# Minibinder design against ribosomal-protein-serine acetyltransferase

The starting design was a 63-residue minibinder that laid two helices against a largely helical patch of ribosomal-protein-serine acetyltransferase.

Starting binder: EQSMVFLWLDWVDEQGLDVEDSDDILAEANAFADEFRAANPGSDDSNETIFEKFLAAYEARQQ

Target: MFSRPLSHGARLAPLEVWHADELADHMDRAREHIRPWVGPTFVTDDVDGARATLTRYADRRARDAGGLFGIWRDDVLVGGVLFTTFDAAAGTCEVGCWTEPAAQGHGLVTRACTVLLDWALVTRGLHRAEWQCRADNERSAAVARRLGMTLEGVRREAWSFQGDRYDQQLWAVLAHEWRPGP

On binder helix 1, F6 rested against target T114 and L9 against T110 and R111, while D10 formed a salt bridge with R111. On helix 2, V19 met the target's G105–G107 stretch and E20 paired with target R139. Binder V5, W8, D23 and L26 converged on target R146. All structures and outcomes here came from computational prediction, and none was measured in the laboratory. Each round made replacements in the best design so far, called the reference.

Round 1. E20D and L26Y, both in helix 2, together outperformed the starting design in silico. The shorter D20 kept the salt bridge to target R139 and added one to R146. Y26 lay against R146, as leucine had, and also hydrogen-bonded to its backbone. Binder D13 traded a hydrogen bond with target H8 for a salt bridge with R111. The round did not separate the two replacements, and both were carried forward.

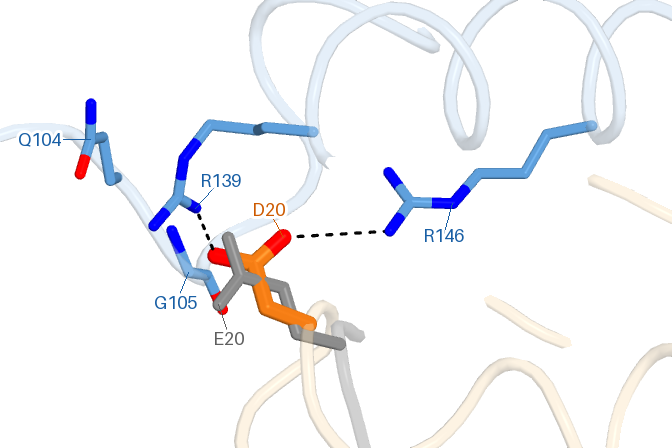
E20D is shown with the old side chain in gray, the new one in orange, and target Q104, G105, R139 and R146 in blue. Dashes in these pictures mark polar contacts in a single prediction; a bond that most other predictions lack is treated as absent in the text.

Round 2. L9F with L17V underperformed the reference by a wide margin. L9 had sat against target T110 and R111, whereas loop residue L17 only grazed G105. The variant could not be placed reliably on the target, so there were no new contacts to explain the loss.

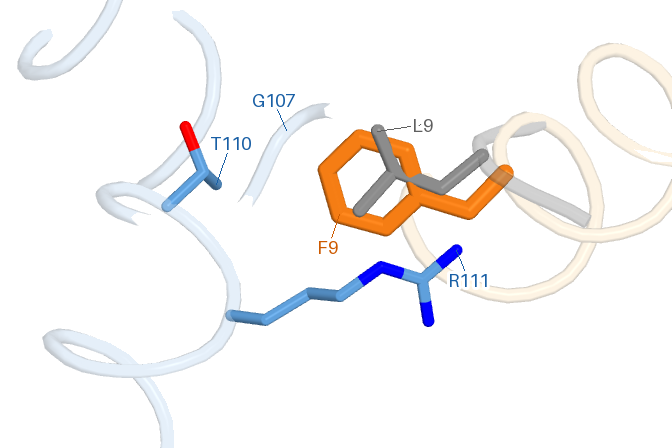
L9F is shown beside target G107, T110 and R111.

Round 3. D23W, in helix 2, heavily underperformed in silico. Aspartate had formed a salt bridge with target R146, which a bulky, neutral indole cannot supply. No dependable pose emerged, leaving lost charge and crowding as plausible causes.

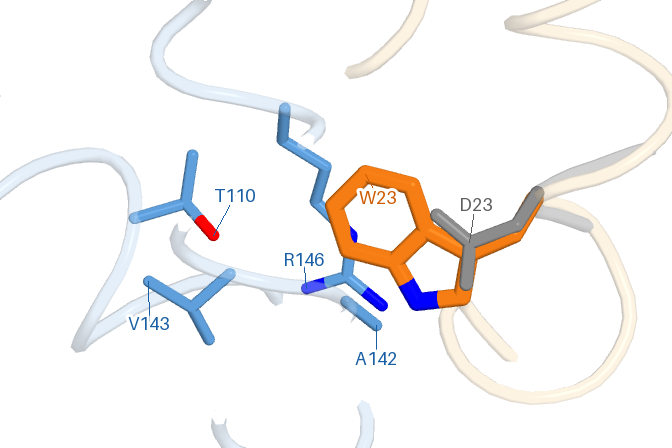
The D23W variant is laid onto the reference pose, near target T110, A142, V143 and R146.

Round 4. Combining E1G, L17F, V19Q and Y26E gave a design that greatly underperformed. In the reference, E1 had touched target P182, V19 had nestled against G105, H106 and G107, and Y26 had lain along R146. Polar side chains at 19 and 26 may have spoiled that packing, but the variant's placement was uncertain and no single replacement could be blamed.

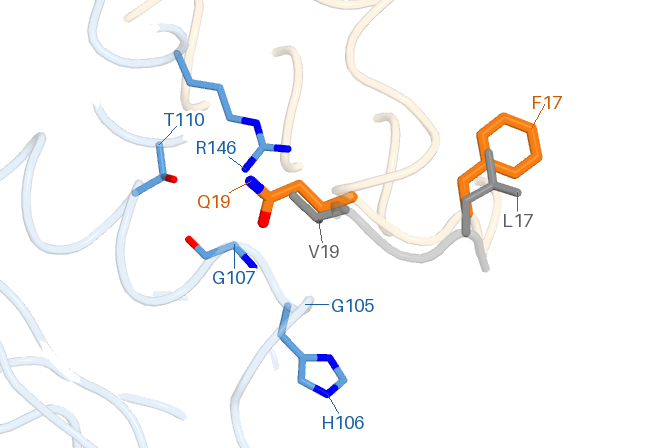
V19Q and L17F appear with target G105, H106, G107, T110 and R146.

Round 5. The aromatic set F6W, L9F, V19F and Y26F underperformed severely in silico. It enlarged the side chains that had faced target T110, R111, T114 and the G105–G107 stretch, and removed the hydroxyl of binder Y26. Overfilling was a reasonable inference, though there was no trustworthy pose to confirm it.

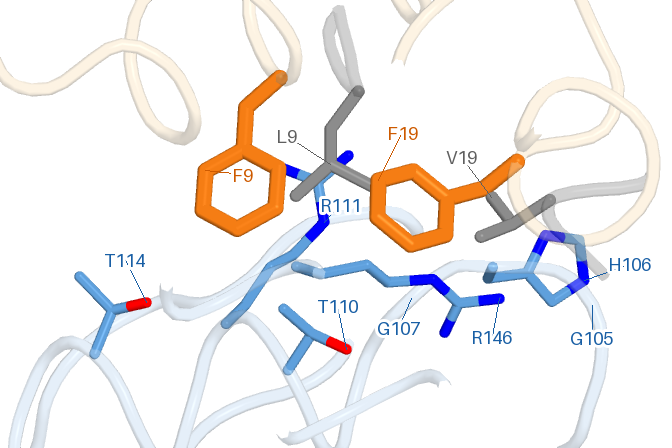
V19F and L9F are drawn among target G105, H106, G107, T110, R111, T114 and R146.

Round 6. With L9F and D10F in helix 1, the binder underperformed by a large margin. Both original residues had engaged target R111, leucine through packing and aspartate through a salt bridge. Phenylalanine at 10 removed that charge partner, but its share of the loss was unclear, as was the variant's position on the target.

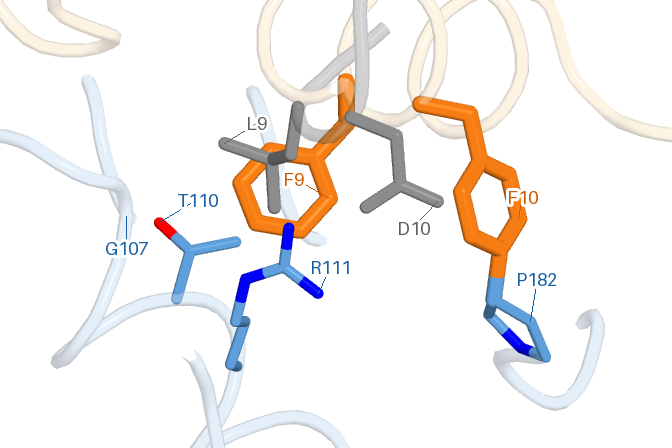
L9F and D10F are shown with target G107, T110, R111 and P182.

Round 7. L9F alone underperformed the reference. The ring kept leucine's contacts with target T110 and R111 and also reached G107. Elsewhere, binder D13 regained its hydrogen bond to target H8, while Y26 lost its bond to the R146 backbone. The larger side chain may have nudged the binder out of its closest fit. The steeper losses in rounds 2, 5 and 6 suggested that the accompanying replacements had added harm.

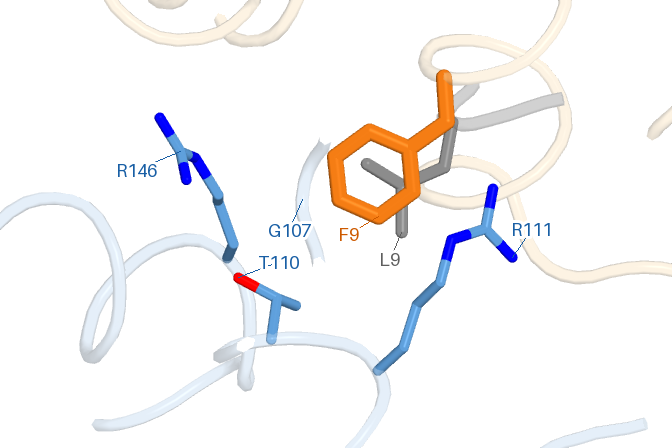
L9F appears against target G107, T110, R111 and R146.

Round 8. Y26F performed on a par with the reference in silico. Phenylalanine still lay against target R146 but could not hydrogen-bond to its backbone. That bond therefore seemed to contribute little, and its loss alone was unlikely to explain round 7. The reference kept Y26.

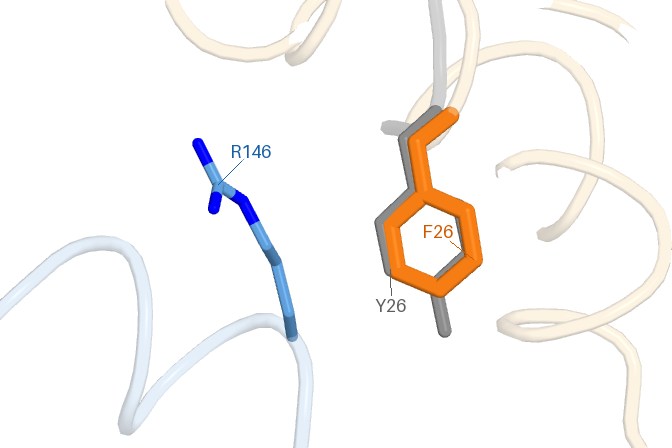
Y26F is shown next to target R146.

Round 9. Pairing L17Y with D23W produced a variant that far underperformed the reference. As in round 3, the aspartate facing target R146 was gone and no reliable complex was predicted. A tyrosine in the binder loop near target G105 did not compensate.

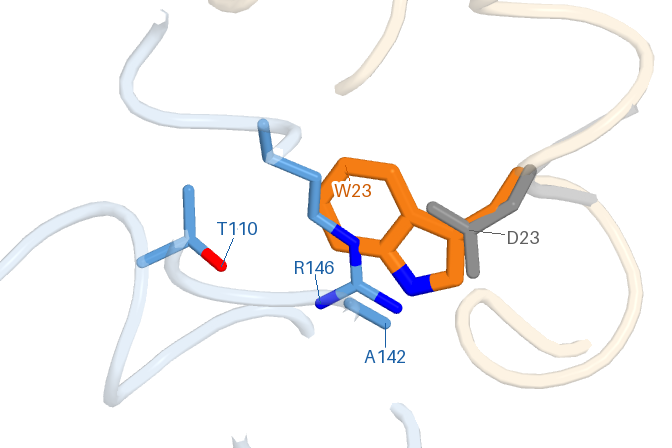
D23W is drawn with target T110, A142 and R146, with the variant superimposed on the reference pose.

Round 10. On its own, V19F underperformed sharply in silico. Valine had fitted against target G105, H106 and G107 while its backbone hydrogen-bonded to that of G105. Such a close approach between main chains probably left too little room for a phenyl ring, although the variant gave no credible pose to inspect.

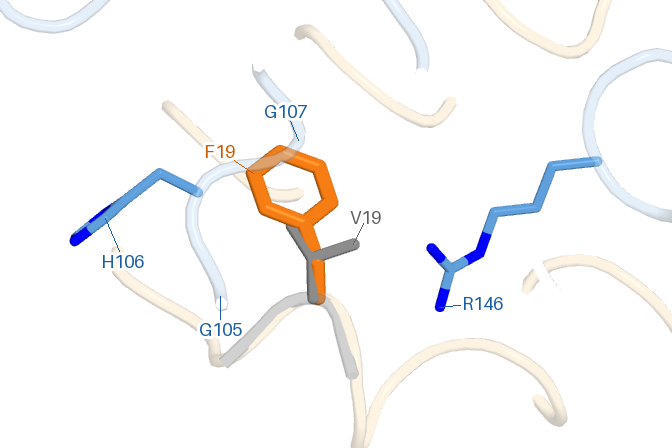
V19F is shown near target G105, H106, G107 and R146.

Round 11. Together, Q2P, F6L, A27E and S46D outperformed the reference by a wide margin. Q2 had brushed target P180, whereas P2 made no stable contact. L6 only skimmed target R111 and T114, where F6 had rested, and positions 27 and 46 had no lasting contact before or after. The contacts did not explain the gain. Proline may have stiffened the N-terminus, or the added acids may have suited the arginine-rich site. All four entered the reference.

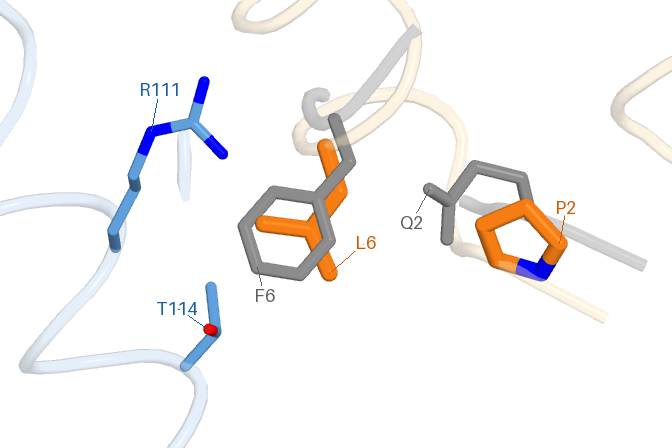
F6L and Q2P appear with target R111 and T114.

Round 12. E1I, at the binder's N-terminus, outperformed in silico and was carried forward. Glutamate had hardly reached target R179. Isoleucine settled against target T114 and W178 and formed a backbone-to-backbone hydrogen bond with W178, while binder P2 gained contacts with target L147 and W178. A branched hydrophobic side chain suits an indole neighbour, and it appeared to anchor the terminus.

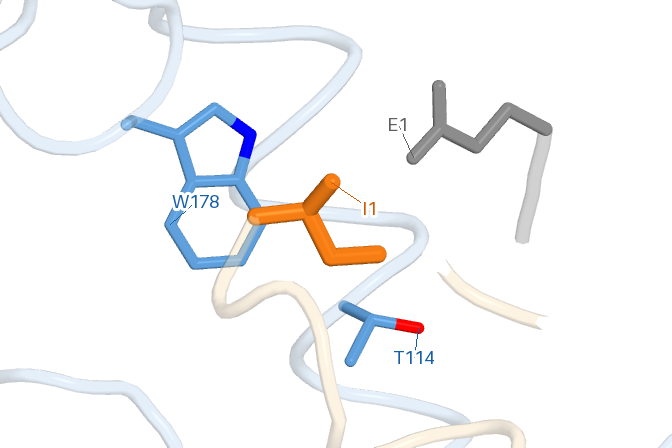
E1I is shown by target T114 and W178, with the earlier binder laid onto the new pose.

Round 13. A design carrying L6F, L9Y, D13E and D20M greatly underperformed. F6 met target T110 and R111, Y9 hydrogen-bonded to T110 and R146, and E13 hydrogen-bonded to target H8. However, M20 lay against target E138, R139 and A142 without aspartate's salt bridges, and binder positions 10 and 13 both lost theirs to R111. The lost charge pairs may have outweighed the new contacts, though no replacement was isolated.

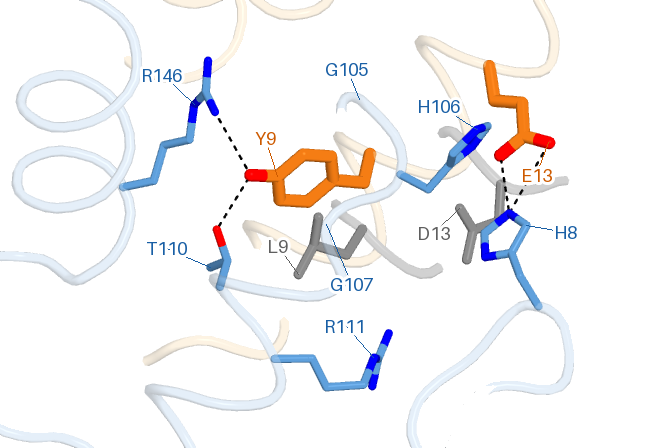
L9Y and D13E are drawn with target H8, G105, H106, G107, T110, R111 and R146.

Round 14. V19L with Y26N underperformed heavily in silico. The binder shifted, and L19 touched target R146 in place of G105–G107, giving up valine's backbone hydrogen bond. The small N26 scarcely reached R146, and binder I1 lost its packing against target T114 and W178. Either replacement could have prompted the shift.

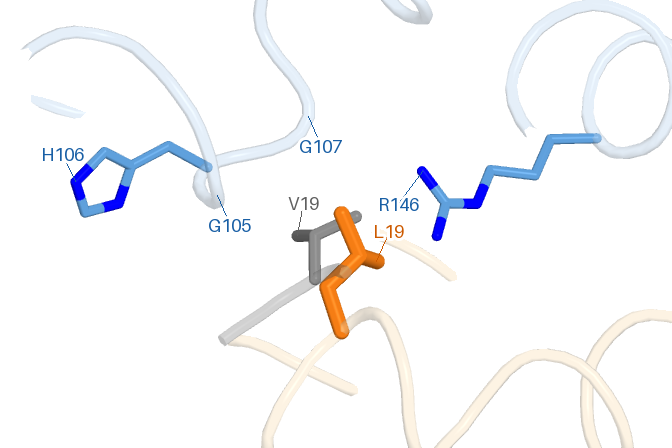
V19L appears beside target G105, H106, G107 and R146.

Round 15. After W8E and V19T, the design underperformed by a large margin. W8 had leaned on target R146, and glutamate offered opposite charge without the broad ring. Threonine kept valine's shape but made the side chain facing target G105–G107 more polar. With no dependable pose, the two effects could not be told apart.

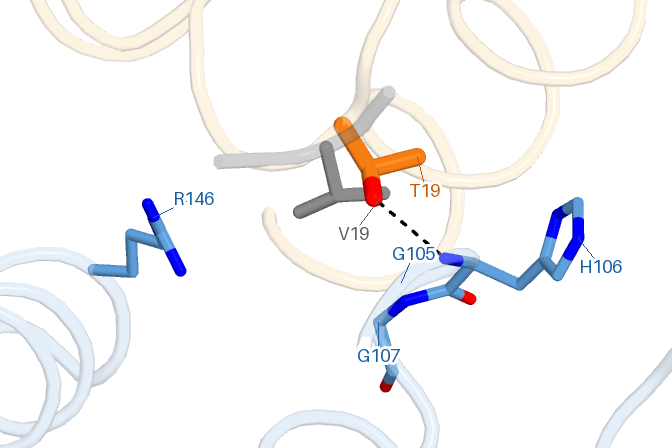
V19T is shown with target G105, H106, G107 and R146.

Round 16. D20E, restoring the starting residue, underperformed the reference in silico. The longer acid touched target G105 and kept the salt bridge to R139 but lost the one to R146. Binder I1 also lost its packing against target T114 and W178, and P2 against L147. Aspartate's shorter reach seemed better matched to the two arginines, consistent with a contribution from E20D in round 1.

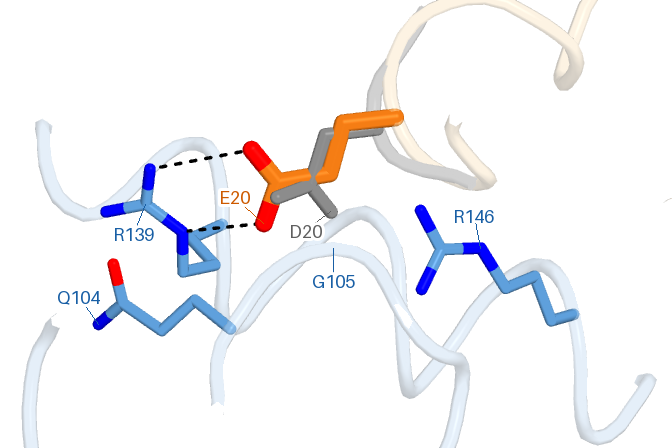
D20E is drawn near target Q104, G105, R139 and R146.

The best design overall was the one from round 12, carrying E1I, Q2P, F6L, E20D, L26Y, A27E and S46D. It far outperformed the start in silico, and its interface was predicted with confidence.

Final binder: IPSMVLLWLDWVDEQGLDVDDSDDIYEEANAFADEFRAANPGSDDDNETIFEKFLAAYEARQQ

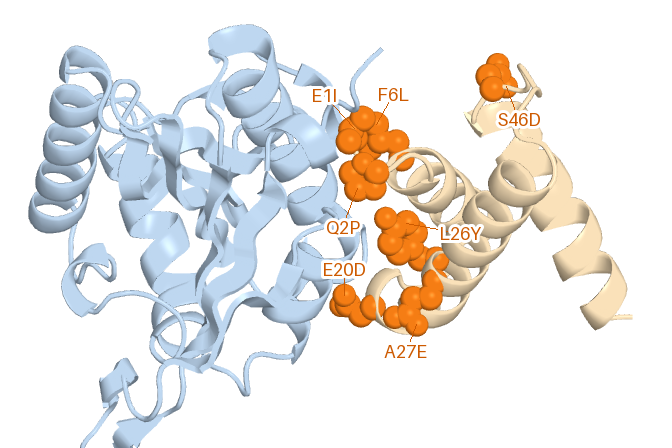
The whole final complex shows the target in pale blue and the binder in pale orange, with side chains that differ from the start as orange spheres.

The predictions favored a binder that met this target's arginines with acids: D10 and D13 at R111, D23 at R146, and a short aspartate at 20 spanning R139 and R146. They also favored nonpolar surface around target R146, supplied by binder V5, W8 and a ring at 26, where tyrosine and phenylalanine served about equally. Leucine was preferred at 9, against target T110 and R111, and valine at 19, with its backbone bonded to target G105. Isoleucine at 1, followed by proline, extended the modelled interface to target W178.

The predictions disfavored phenylalanine at binder positions 9 or 19, tryptophan at 23 and the longer acid at 20, each tested alone. Every combination that replaced V19 or neutralized D10, D20 or D23 also underperformed, though those combinations did not establish which replacement was responsible.